# Side-chain swaps in an antibody against a helix-turn-helix regulator

The target is a helix-turn-helix transcriptional regulator from Actinomycetes.

Target sequence: MVTATSSRALAHPARDEIRLDGVLHALADPVRMCVVRELASDGGELSCSRFALPVTKSTTTHHFRVLRESGVIRQIYRGTAKMNVLRREDLDAVFPGLLDGVLAAAAAEASREA

Starting antibody Fv, with heavy (HC) and light (LC) chains each numbered sequentially: VH: QVQLQQSRAELARPGASVKMSCKASGYDIAKKYMQWVKQRPGQALEWIGYINLYVRLTKNNQKFKDKATLTADKSSSTAYMQLSSLTSDDSAVYYCARGADYLDYWGQGTTLTVSS VL: DIVLTQSPAILSVTPGDSVSLSCRASQSIDDEVHWYQQRSHESPRLLITYASELASGIPSRFSGNGSGTDFTLNINSVETEDFGMYFCQQVDNGALTFGGGTKLEIK

In silico complex, binder last:
Amino acid sequence: MVTATSSRALAHPARDEIRLDGVLHALADPVRMCVVRELASDGGELSCSRFALPVTKSTTTHHFRVLRESGVIRQIYRGTAKMNVLRREDLDAVFPGLLDGVLAAAAAEASREA
Amino acid sequence: QVQLQQSRAELARPGASVKMSCKASGYDIAKKYMQWVKQRPGQALEWIGYINLYVRLTKNNQKFKDKATLTADKSSSTAYMQLSSLTSDDSAVYYCARGADYLDYWGQGTTLTVSS
Amino acid sequence: DIVLTQSPAILSVTPGDSVSLSCRASQSIDDEVHWYQQRSHESPRLLITYASELASGIPSRFSGNGSGTDFTLNINSVETEDFGMYFCQQVDNGALTFGGGTKLEIK
Repeated sequence: MVTATSSRALAHPARDEIRLDGVLHALADPVRMCVVRELASDGGELSCSRFALPVTKSTTTHHFRVLRESGVIRQIYRGTAKMNVLRREDLDAVFPGLLDGVLAAAAAEASREA
Repeated sequence: QVQLQQSRAELARPGASVKMSCKASGYDIAKKYMQWVKQRPGQALEWIGYINLYVRLTKNNQKFKDKATLTADKSSSTAYMQLSSLTSDDSAVYYCARGADYLDYWGQGTTLTVSS
Repeated sequence: DIVLTQSPAILSVTPGDSVSLSCRASQSIDDEVHWYQQRSHESPRLLITYASELASGIPSRFSGNGSGTDFTLNINSVETEDFGMYFCQQVDNGALTFGGGTKLEIK
């Protein structure tokens, strides 16, 4: 349980620190929902550069920070590249059915707008 | 395991359209990005665009926005690229390839020859 | 718009030589460069991801390094099967860009 004190380590809530209001807030944004849906589709790691988001780079950085600090995603360095992965196992453990329900609702909404 | 099998070579006249296919096996085509890449003989690789069915996104290189139309069919596990208003500049090998940041599996390529 | 510039365009070597291929980005792309090999009449094959990570099944004589704007693919003791084209690639805002390529040919 040794915690690195490196300035490169990114802060993430432990599984037990993930709060429902934080997760719901993180998912209640169209840009962040797009990121989460792309991560859920892929199932693996995606770099920040992968996402074609209709916002500035500074706004993009803010969105990823909100997702990270809520516990929805984990950010990991591969070299100097920042990779993103969905914390599905953690979210399913603390809020059974929540993530899948939100993703299903988002897919249904997207189908109606087509 | 993962395989991308592309349709066979095409011969077309200027002004026509062609639709080529890329059949995926070993994974759910709807869950991964499918990229399309052009390569003229002896030339570099040129990115055309991608499709991701799960998030209902397509993105084309601006150069190919009016040239290439990307679609996919989950039930047949097949991605498609239609090239329209063909010219001799469209003569090339076209690859489908799987991946988001990098391309880990590639089809064998489909050769398109446009001749008058 | 990020441009990847590869040099040299053609590199002629004898089997057994060690070589380095350059890829230069027009602005910083961190470590987010990937390398492909394309032998004559074949599809491209992934060699290196994120500047230095060897892809599955790739021989250890291949290696990569670099960060920011300057990247290198190294081939230690070139074998006859290594002749062909080499491309670098990056992604920015969802768009993929390839370098112009380096042809590795027998001297």

All structures and binding effects here are computed predictions, not measurements.

## LC Asp30Ala + LC Val91Thr

Problem: LC Asp30 rests against target Thr80, and LC Val91 against target Ser49 and Arg50. Could you tell me whether Asp30Ala + Val91Thr improves affinity?

Solution: No, predicted affinity drops sharply, and the starting design stays. The candidate has no reliable pose, so contacts cannot show which swap is responsible.

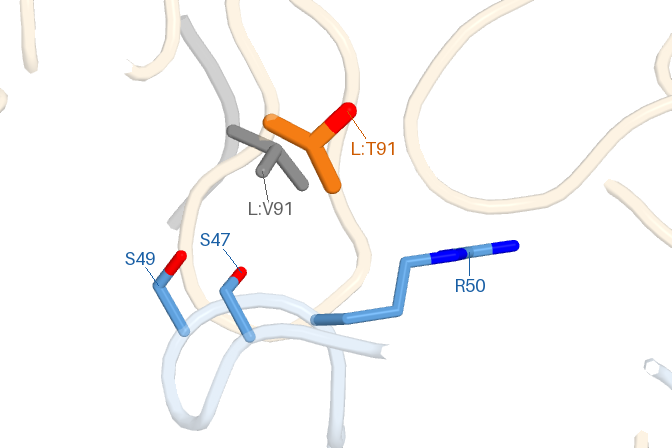
LC Val91Thr near target Ser47, Ser49 and Arg50, with the old side chain gray, the new one orange and target residues blue. Here and below, any dashes link polar atoms that lie close in one sampled model; the text follows the consensus of the predictions, so the two can differ.

## HC Asp101Glu + LC Asn93Thr

Problem: HC Asp101 hydrogen-bonds to the backbone and side chain of target Ser47, while LC Asn93 bonds backbone to backbone with target Ser49. Does Asp101Glu + Asn93Thr tend to improve or spoil binding?

Solution: It is predicted to spoil it badly, leaving the pose uncertain. Glutamate keeps the charge but may overshoot Ser47, although the LC swap could also contribute.

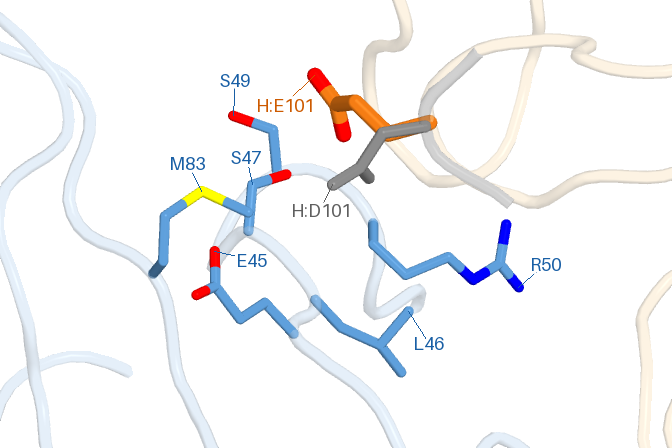
HC Asp101Glu, overlaid on the earlier pose, near target Leu46, Ser47 and Arg50.

## HC Tyr54Arg

Problem: HC Tyr54 lies against target Arg37 and Ser41, and its backbone hydrogen-bonds to Arg37. What is your best estimate: does Tyr54Arg strengthen, weaken or preserve binding?

Solution: Weakens, by this estimate. No dependable structure emerges to explain why arginine does worse than the aromatic ring in these surroundings.

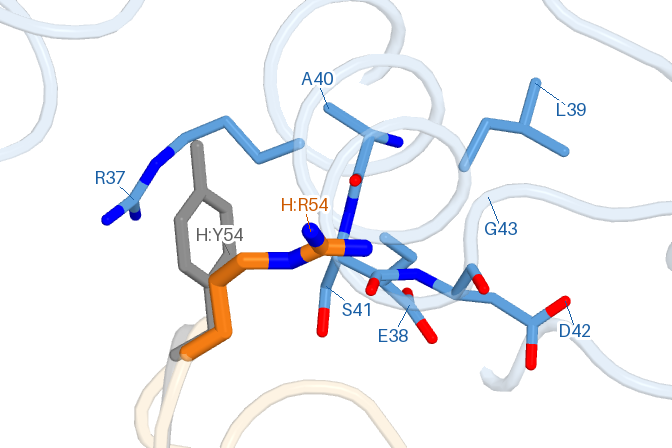
HC Tyr54Arg, overlaid on the earlier pose, near target Arg37, Glu38 and Ser41.

## HC Arg56Phe + HC Asp101Arg

Problem: HC Arg56 touches target Ala110 and Ala114 and bonds to the Ala110 backbone; HC Asp101 bonds to target Ser47. Would Arg56Phe + Asp101Arg bind more weakly than the best design so far, or more strongly?

Solution: Much more weakly, the prediction says, with no trustworthy pose. Phenylalanine cannot donate arginine's hydrogen bond, and a long, positive side chain probably cannot replace aspartate at Ser47.

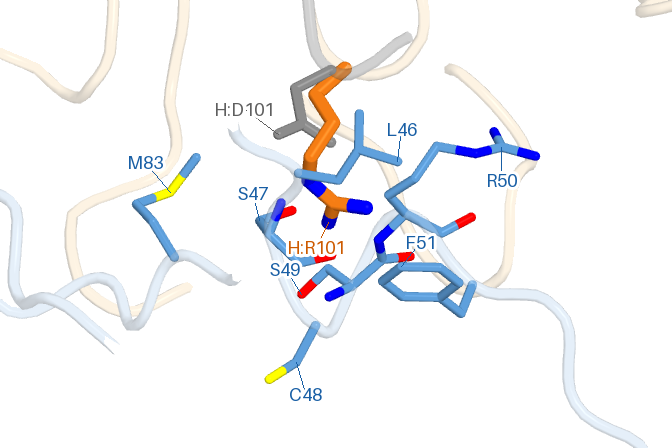
HC Asp101Arg, overlaid on the earlier pose, near target Ser47, Ser49 and Arg50.

## HC Ala30Asp + HC Tyr33Phe

Problem: HC Ala30 grazes target Ser41. HC Tyr33 hydrogen-bonds to target Glu38 and Arg50 and leans on the latter. Could you tell me whether Ala30Asp + Tyr33Phe improves affinity?

Solution: No, computed affinity falls steeply, and the antibody cannot be placed reliably. Losing the tyrosine hydroxyl is a plausible cause, but so is the added negative charge.

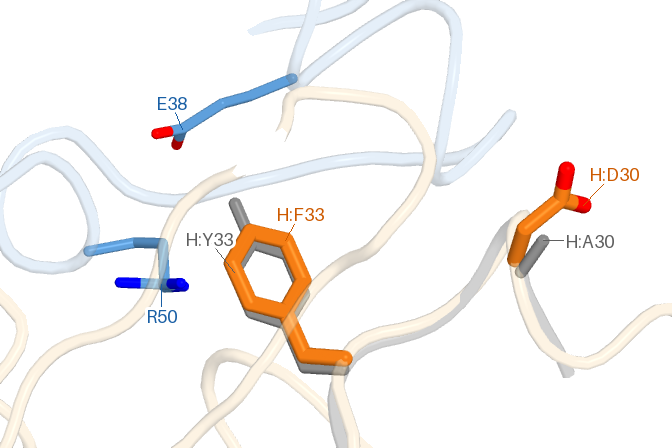
HC Ala30Asp + HC Tyr33Phe, with target Glu38 and Arg50.

## HC Tyr54Val + HC Asp101Tyr

Problem: HC Tyr54 contacts target Arg37 and Ser41, and HC Asp101 bonds to target Ser47. Please let me know whether Tyr54Val + Asp101Tyr tends to improve or spoil binding.

Solution: It is expected to spoil it severely. The new contacts are uncertain, but valine may be too short to reach the target helix, and tyrosine too bulky beside Ser47.

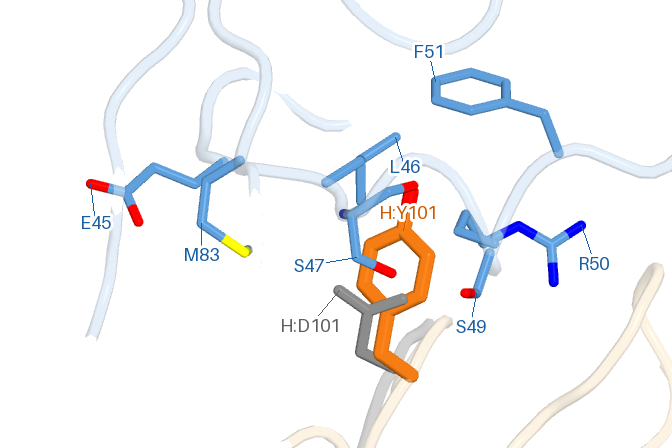
HC Asp101Tyr, overlaid on the earlier pose, near target Leu46, Ser47 and Arg50.

## HC Asn52Tyr + LC Glu53Trp

Problem: HC Asn52 only brushes target Ser41, while LC Glu53 forms a salt bridge with target Arg78. Would you estimate that Asn52Tyr + Glu53Trp strengthens, weakens or preserves binding?

Solution: Weakens it greatly, by this estimate, with no convincing pose. Tryptophan cannot keep the salt bridge, and either new ring might crowd the interface.

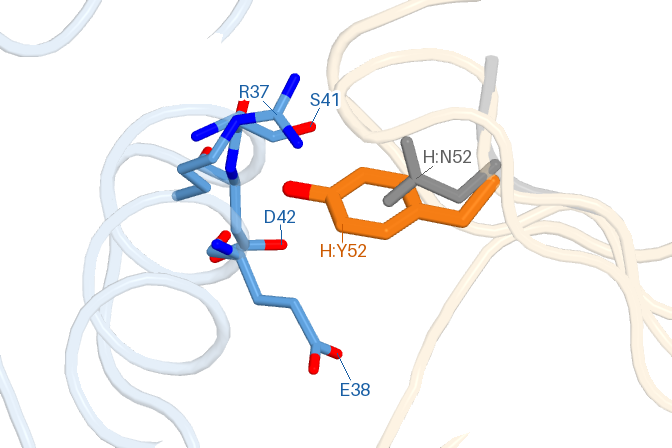
HC Asn52Tyr, overlaid on the earlier pose, near target Glu38, Ser41 and Asp42.

## LC Asp30Thr

Problem: LC Asp30, in CDR-L1, sits against Thr80 in a target loop. Would Asp30Thr bind more weakly than the best design so far, still the starting one, or more strongly?

Solution: More strongly, according to the prediction, and the swap is carried forward. Threonine still touches Thr80, while the backbone bond from HC Tyr54 to target Arg37 disappears. These contacts do not explain the gain; perhaps a neutral, branched side chain shapes the loop better.

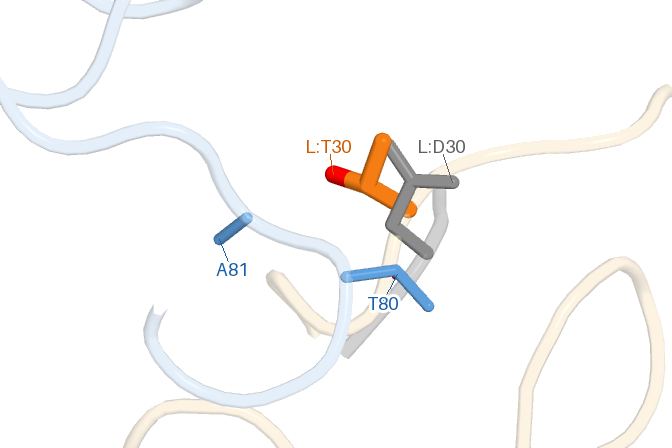
LC Asp30Thr beside target Thr80 and Ala81.

## HC Tyr33Asp + LC Tyr50Ser

Problem: HC Tyr33 now bonds to target Glu38 and lies against target Arg50; LC Tyr50 covers target Arg78 and Met83. Could you tell me whether Tyr33Asp + Tyr50Ser improves affinity?

Solution: No, modelled affinity drops. HC Asp33 gains a salt bridge with Arg50, but LC Ser50 scarcely reaches Arg78. The charge pair apparently cannot repay the lost aromatic packing and Glu38 bond.

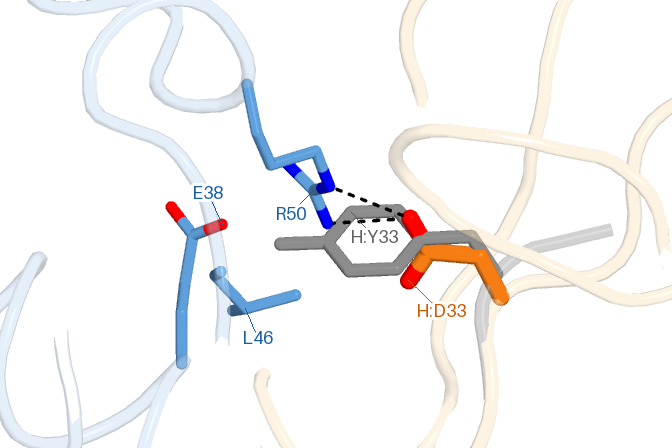
HC Tyr33Asp near target Glu38, Leu46 and Arg50.

## HC Lys32Asp + HC Arg56Leu

Problem: HC Lys32 forms a salt bridge with target Asp42 and bonds to its backbone; HC Arg56 bonds to the backbone of target Ala110. Does Lys32Asp + Arg56Leu tend to improve or spoil binding?

Solution: It spoils predicted binding badly, and the pose is unresolved. Aspartate would probably repel Asp42, while leucine's side chain offers no hydrogen bond.

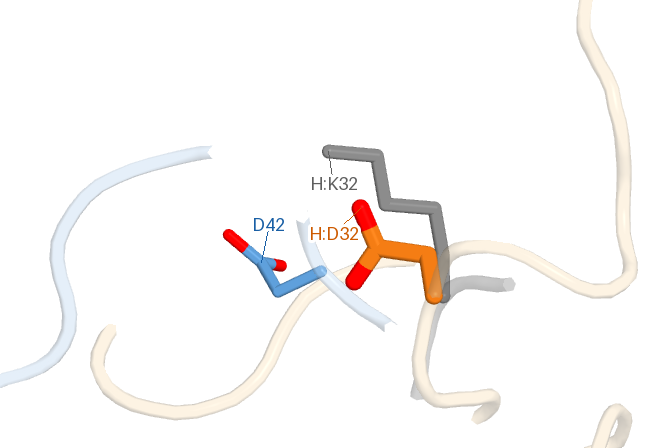
HC Lys32Asp, overlaid on the earlier pose, near target Asp42.

## LC Asp31Ala + LC Glu32Leu

Problem: LC Asp31 touches and hydrogen-bonds to target Thr80; LC Glu32 bonds to target Ser49 and rests on target Ala81. What is your best estimate: does Asp31Ala + Glu32Leu strengthen, weaken or preserve binding?

Solution: Strengthens, by this estimate, and both swaps join LC Asp30Thr. LC Ala31 only skims target Ser47, Ser49 and Ala81, LC Leu32 keeps the Ala81 contact, and HC Tyr54 regains its backbone bond to target Arg37. Stripping water from the old acidic side chains may have cost more than their bonds returned, though neither swap is tested alone.

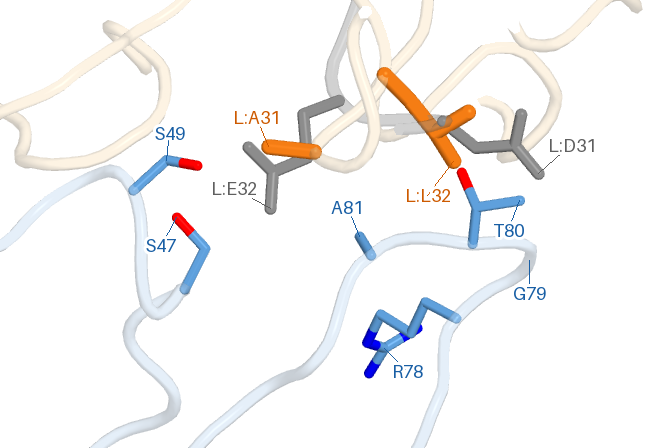
LC Asp31Ala + LC Glu32Leu, with the old binder overlaid on the new pose, near target Ser49, Thr80 and Ala81.

## HC Lys59Tyr + HC Asp101Ser

Problem: HC Lys59 touches target Ala52, and HC Asp101 presses against and bonds to target Ser47. Would Lys59Tyr + Asp101Ser bind more weakly than the best design so far, or more strongly?

Solution: Far more weakly, as computed. HC Tyr59 still meets Ala52, and the LC Val91 backbone gains a bond to target Ser49, but HC Ser101 hardly reaches target Ser47 or Arg50. The lost Ser47 bonds seem the likelier cause.

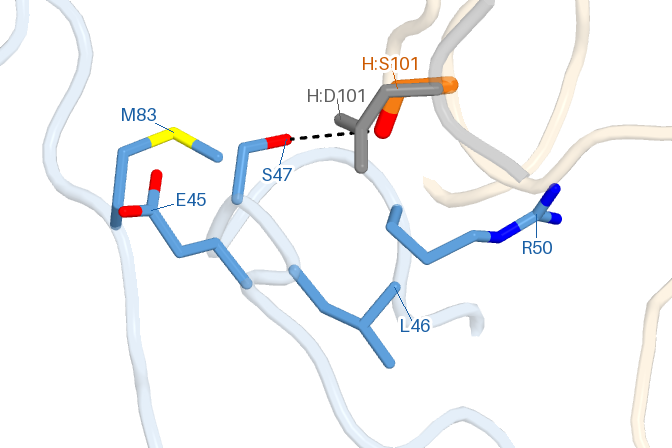
HC Asp101Ser near target Leu46, Ser47 and Arg50.

## HC Tyr50Asp + LC Gly94Lys

Problem: HC Tyr50 lies against and hydrogen-bonds to target Arg50; LC Gly94 bonds backbone to backbone with target Ser49 and Arg50. Could you tell me whether Tyr50Asp + Gly94Lys improves affinity?

Solution: No, predicted affinity drops sharply. Salt bridges form from HC Asp50 to Arg50 and from LC Lys94 to target Glu38, but the lysine also sits close to positively charged Arg50. HC Lys31 loses its bond to target Ser41, and HC Tyr54 its hold on target Arg37. Repulsion and lost contacts may outweigh the new bridges.

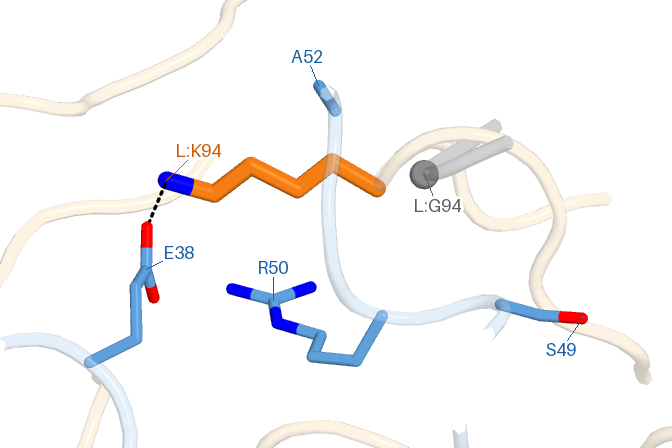
LC Gly94Lys near target Glu38, Ser49, Arg50 and Ala52.

## HC Asn52Leu + HC Tyr54Arg

Problem: In CDR-H2, HC Asn52 grazes target Ser41, while HC Tyr54 touches Ser41 and target Arg37, bonding to the latter through its backbone. Would you estimate that Asn52Leu + Tyr54Arg strengthens, weakens or preserves binding?

Solution: Strengthens it greatly, by this estimate, and both swaps are kept. HC Leu52 settles against target Glu38, HC Arg54 against Ser41, and HC Tyr33 now reaches target Leu46. HC Tyr50 loses its hydrogen bond to target Arg50, and HC Val55 its contact with Glu38. Since Tyr54Arg alone weakens the starting design's predicted binding, the gain may come from leucine's packing, the pairing, or the changed LC background.

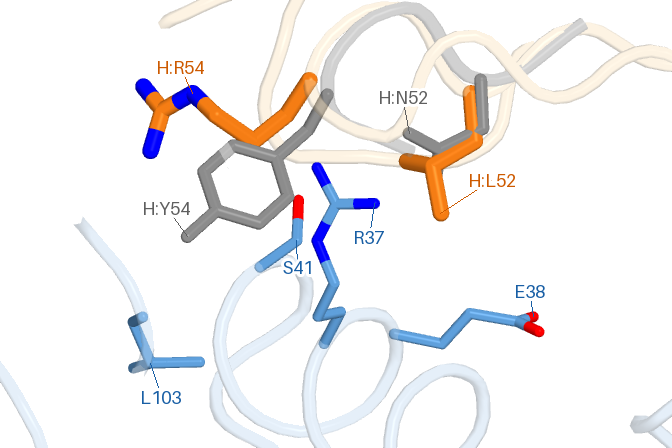
HC Asn52Leu + HC Tyr54Arg near target Arg37, Glu38 and Ser41.

## HC Ala100Tyr + LC Asn93Tyr

Problem: HC Ala100 touches target Arg50 and bonds to it through its own backbone; LC Asn93 pairs backbones with target Ser49. Does Ala100Tyr + Asn93Tyr tend to improve or spoil binding?

Solution: It is predicted to spoil it severely, leaving no credible pose. Large rings may prevent the close approach that these backbone bonds need.

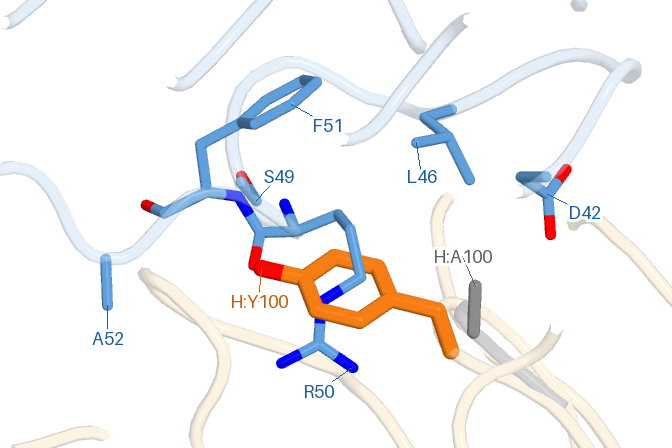
HC Ala100Tyr, overlaid on the earlier pose, near target Leu46, Ser49 and Arg50.

## HC Asp101Tyr

Problem: HC Asp101, in CDR-H3, sits against target Ser47 and bonds to its backbone and side chain. Would Asp101Tyr bind more weakly than the best design so far, or more strongly?

Solution: Much more weakly, the prediction says, and the swap is dropped. The pose is uncertain, but here the loss belongs to one position. Together with the glutamate, arginine and serine candidates, it suggests that Ser47 suits a carboxylate of aspartate's length.

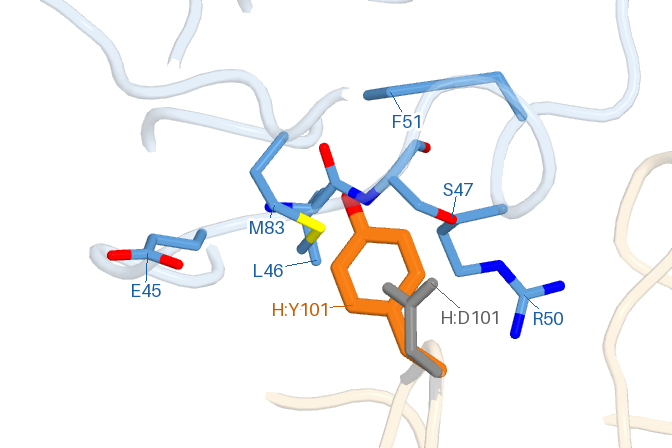
HC Asp101Tyr, overlaid on the earlier pose, near target Ser47, Arg50 and Met83.

## What this target wants

The best design overall carries HC Asn52Leu + HC Tyr54Arg + LC Asp30Thr + LC Asp31Ala + LC Glu32Leu. It is predicted to bind far better than the starting design, with a confidently modelled interface.

Final sequence: VH: QVQLQQSRAELARPGASVKMSCKASGYDIAKKYMQWVKQRPGQALEWIGYILLRVRLTKNNQKFKDKATLTADKSSSTAYMQLSSLTSDDSAVYYCARGADYLDYWGQGTTLTVSS VL: DIVLTQSPAILSVTPGDSVSLSCRASQSITALVHWYQQRSHESPRLLITYASELASGIPSRFSGNGSGTDFTLNINSVETEDFGMYFCQQVDNGALTFGGGTKLEIK

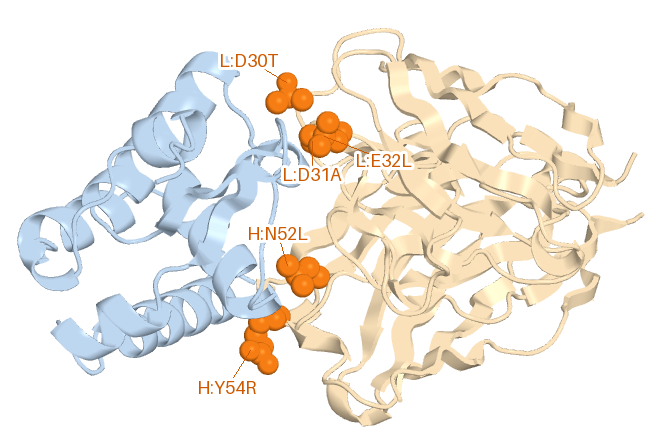
The final complex, with the target pale blue, the binder pale orange and side chains that differ from the start as orange spheres.

At the target loop and helix spanning Ser47 to Arg50, the predictions favor aspartate at HC 101 and tyrosines at HC 33 and HC 50 against Arg50. They also favor keeping HC Ala100, LC Asn93 and LC Gly94, whose backbones bond to this stretch, and nonpolar LC Val91 beside it.

Along the target helix from Arg37 to Asp42, they favor a positive HC Lys32 facing Asp42, and leucine at HC 52 together with arginine at HC 54. Near target Thr80 and Ala81, they prefer neutral LC Thr30, Ala31 and Leu32 to a run of acids, while LC Tyr50 and LC Glu53 supply a ring and a negative charge for target Arg78.

Most of these preferences rest on paired swaps, so individual roles remain inferences. The predictions argue against replacing HC Asp101, adding bulk beside the backbone bonds, breaking existing salt bridges, or trading aromatic packing on target Arg50 for new charge pairs.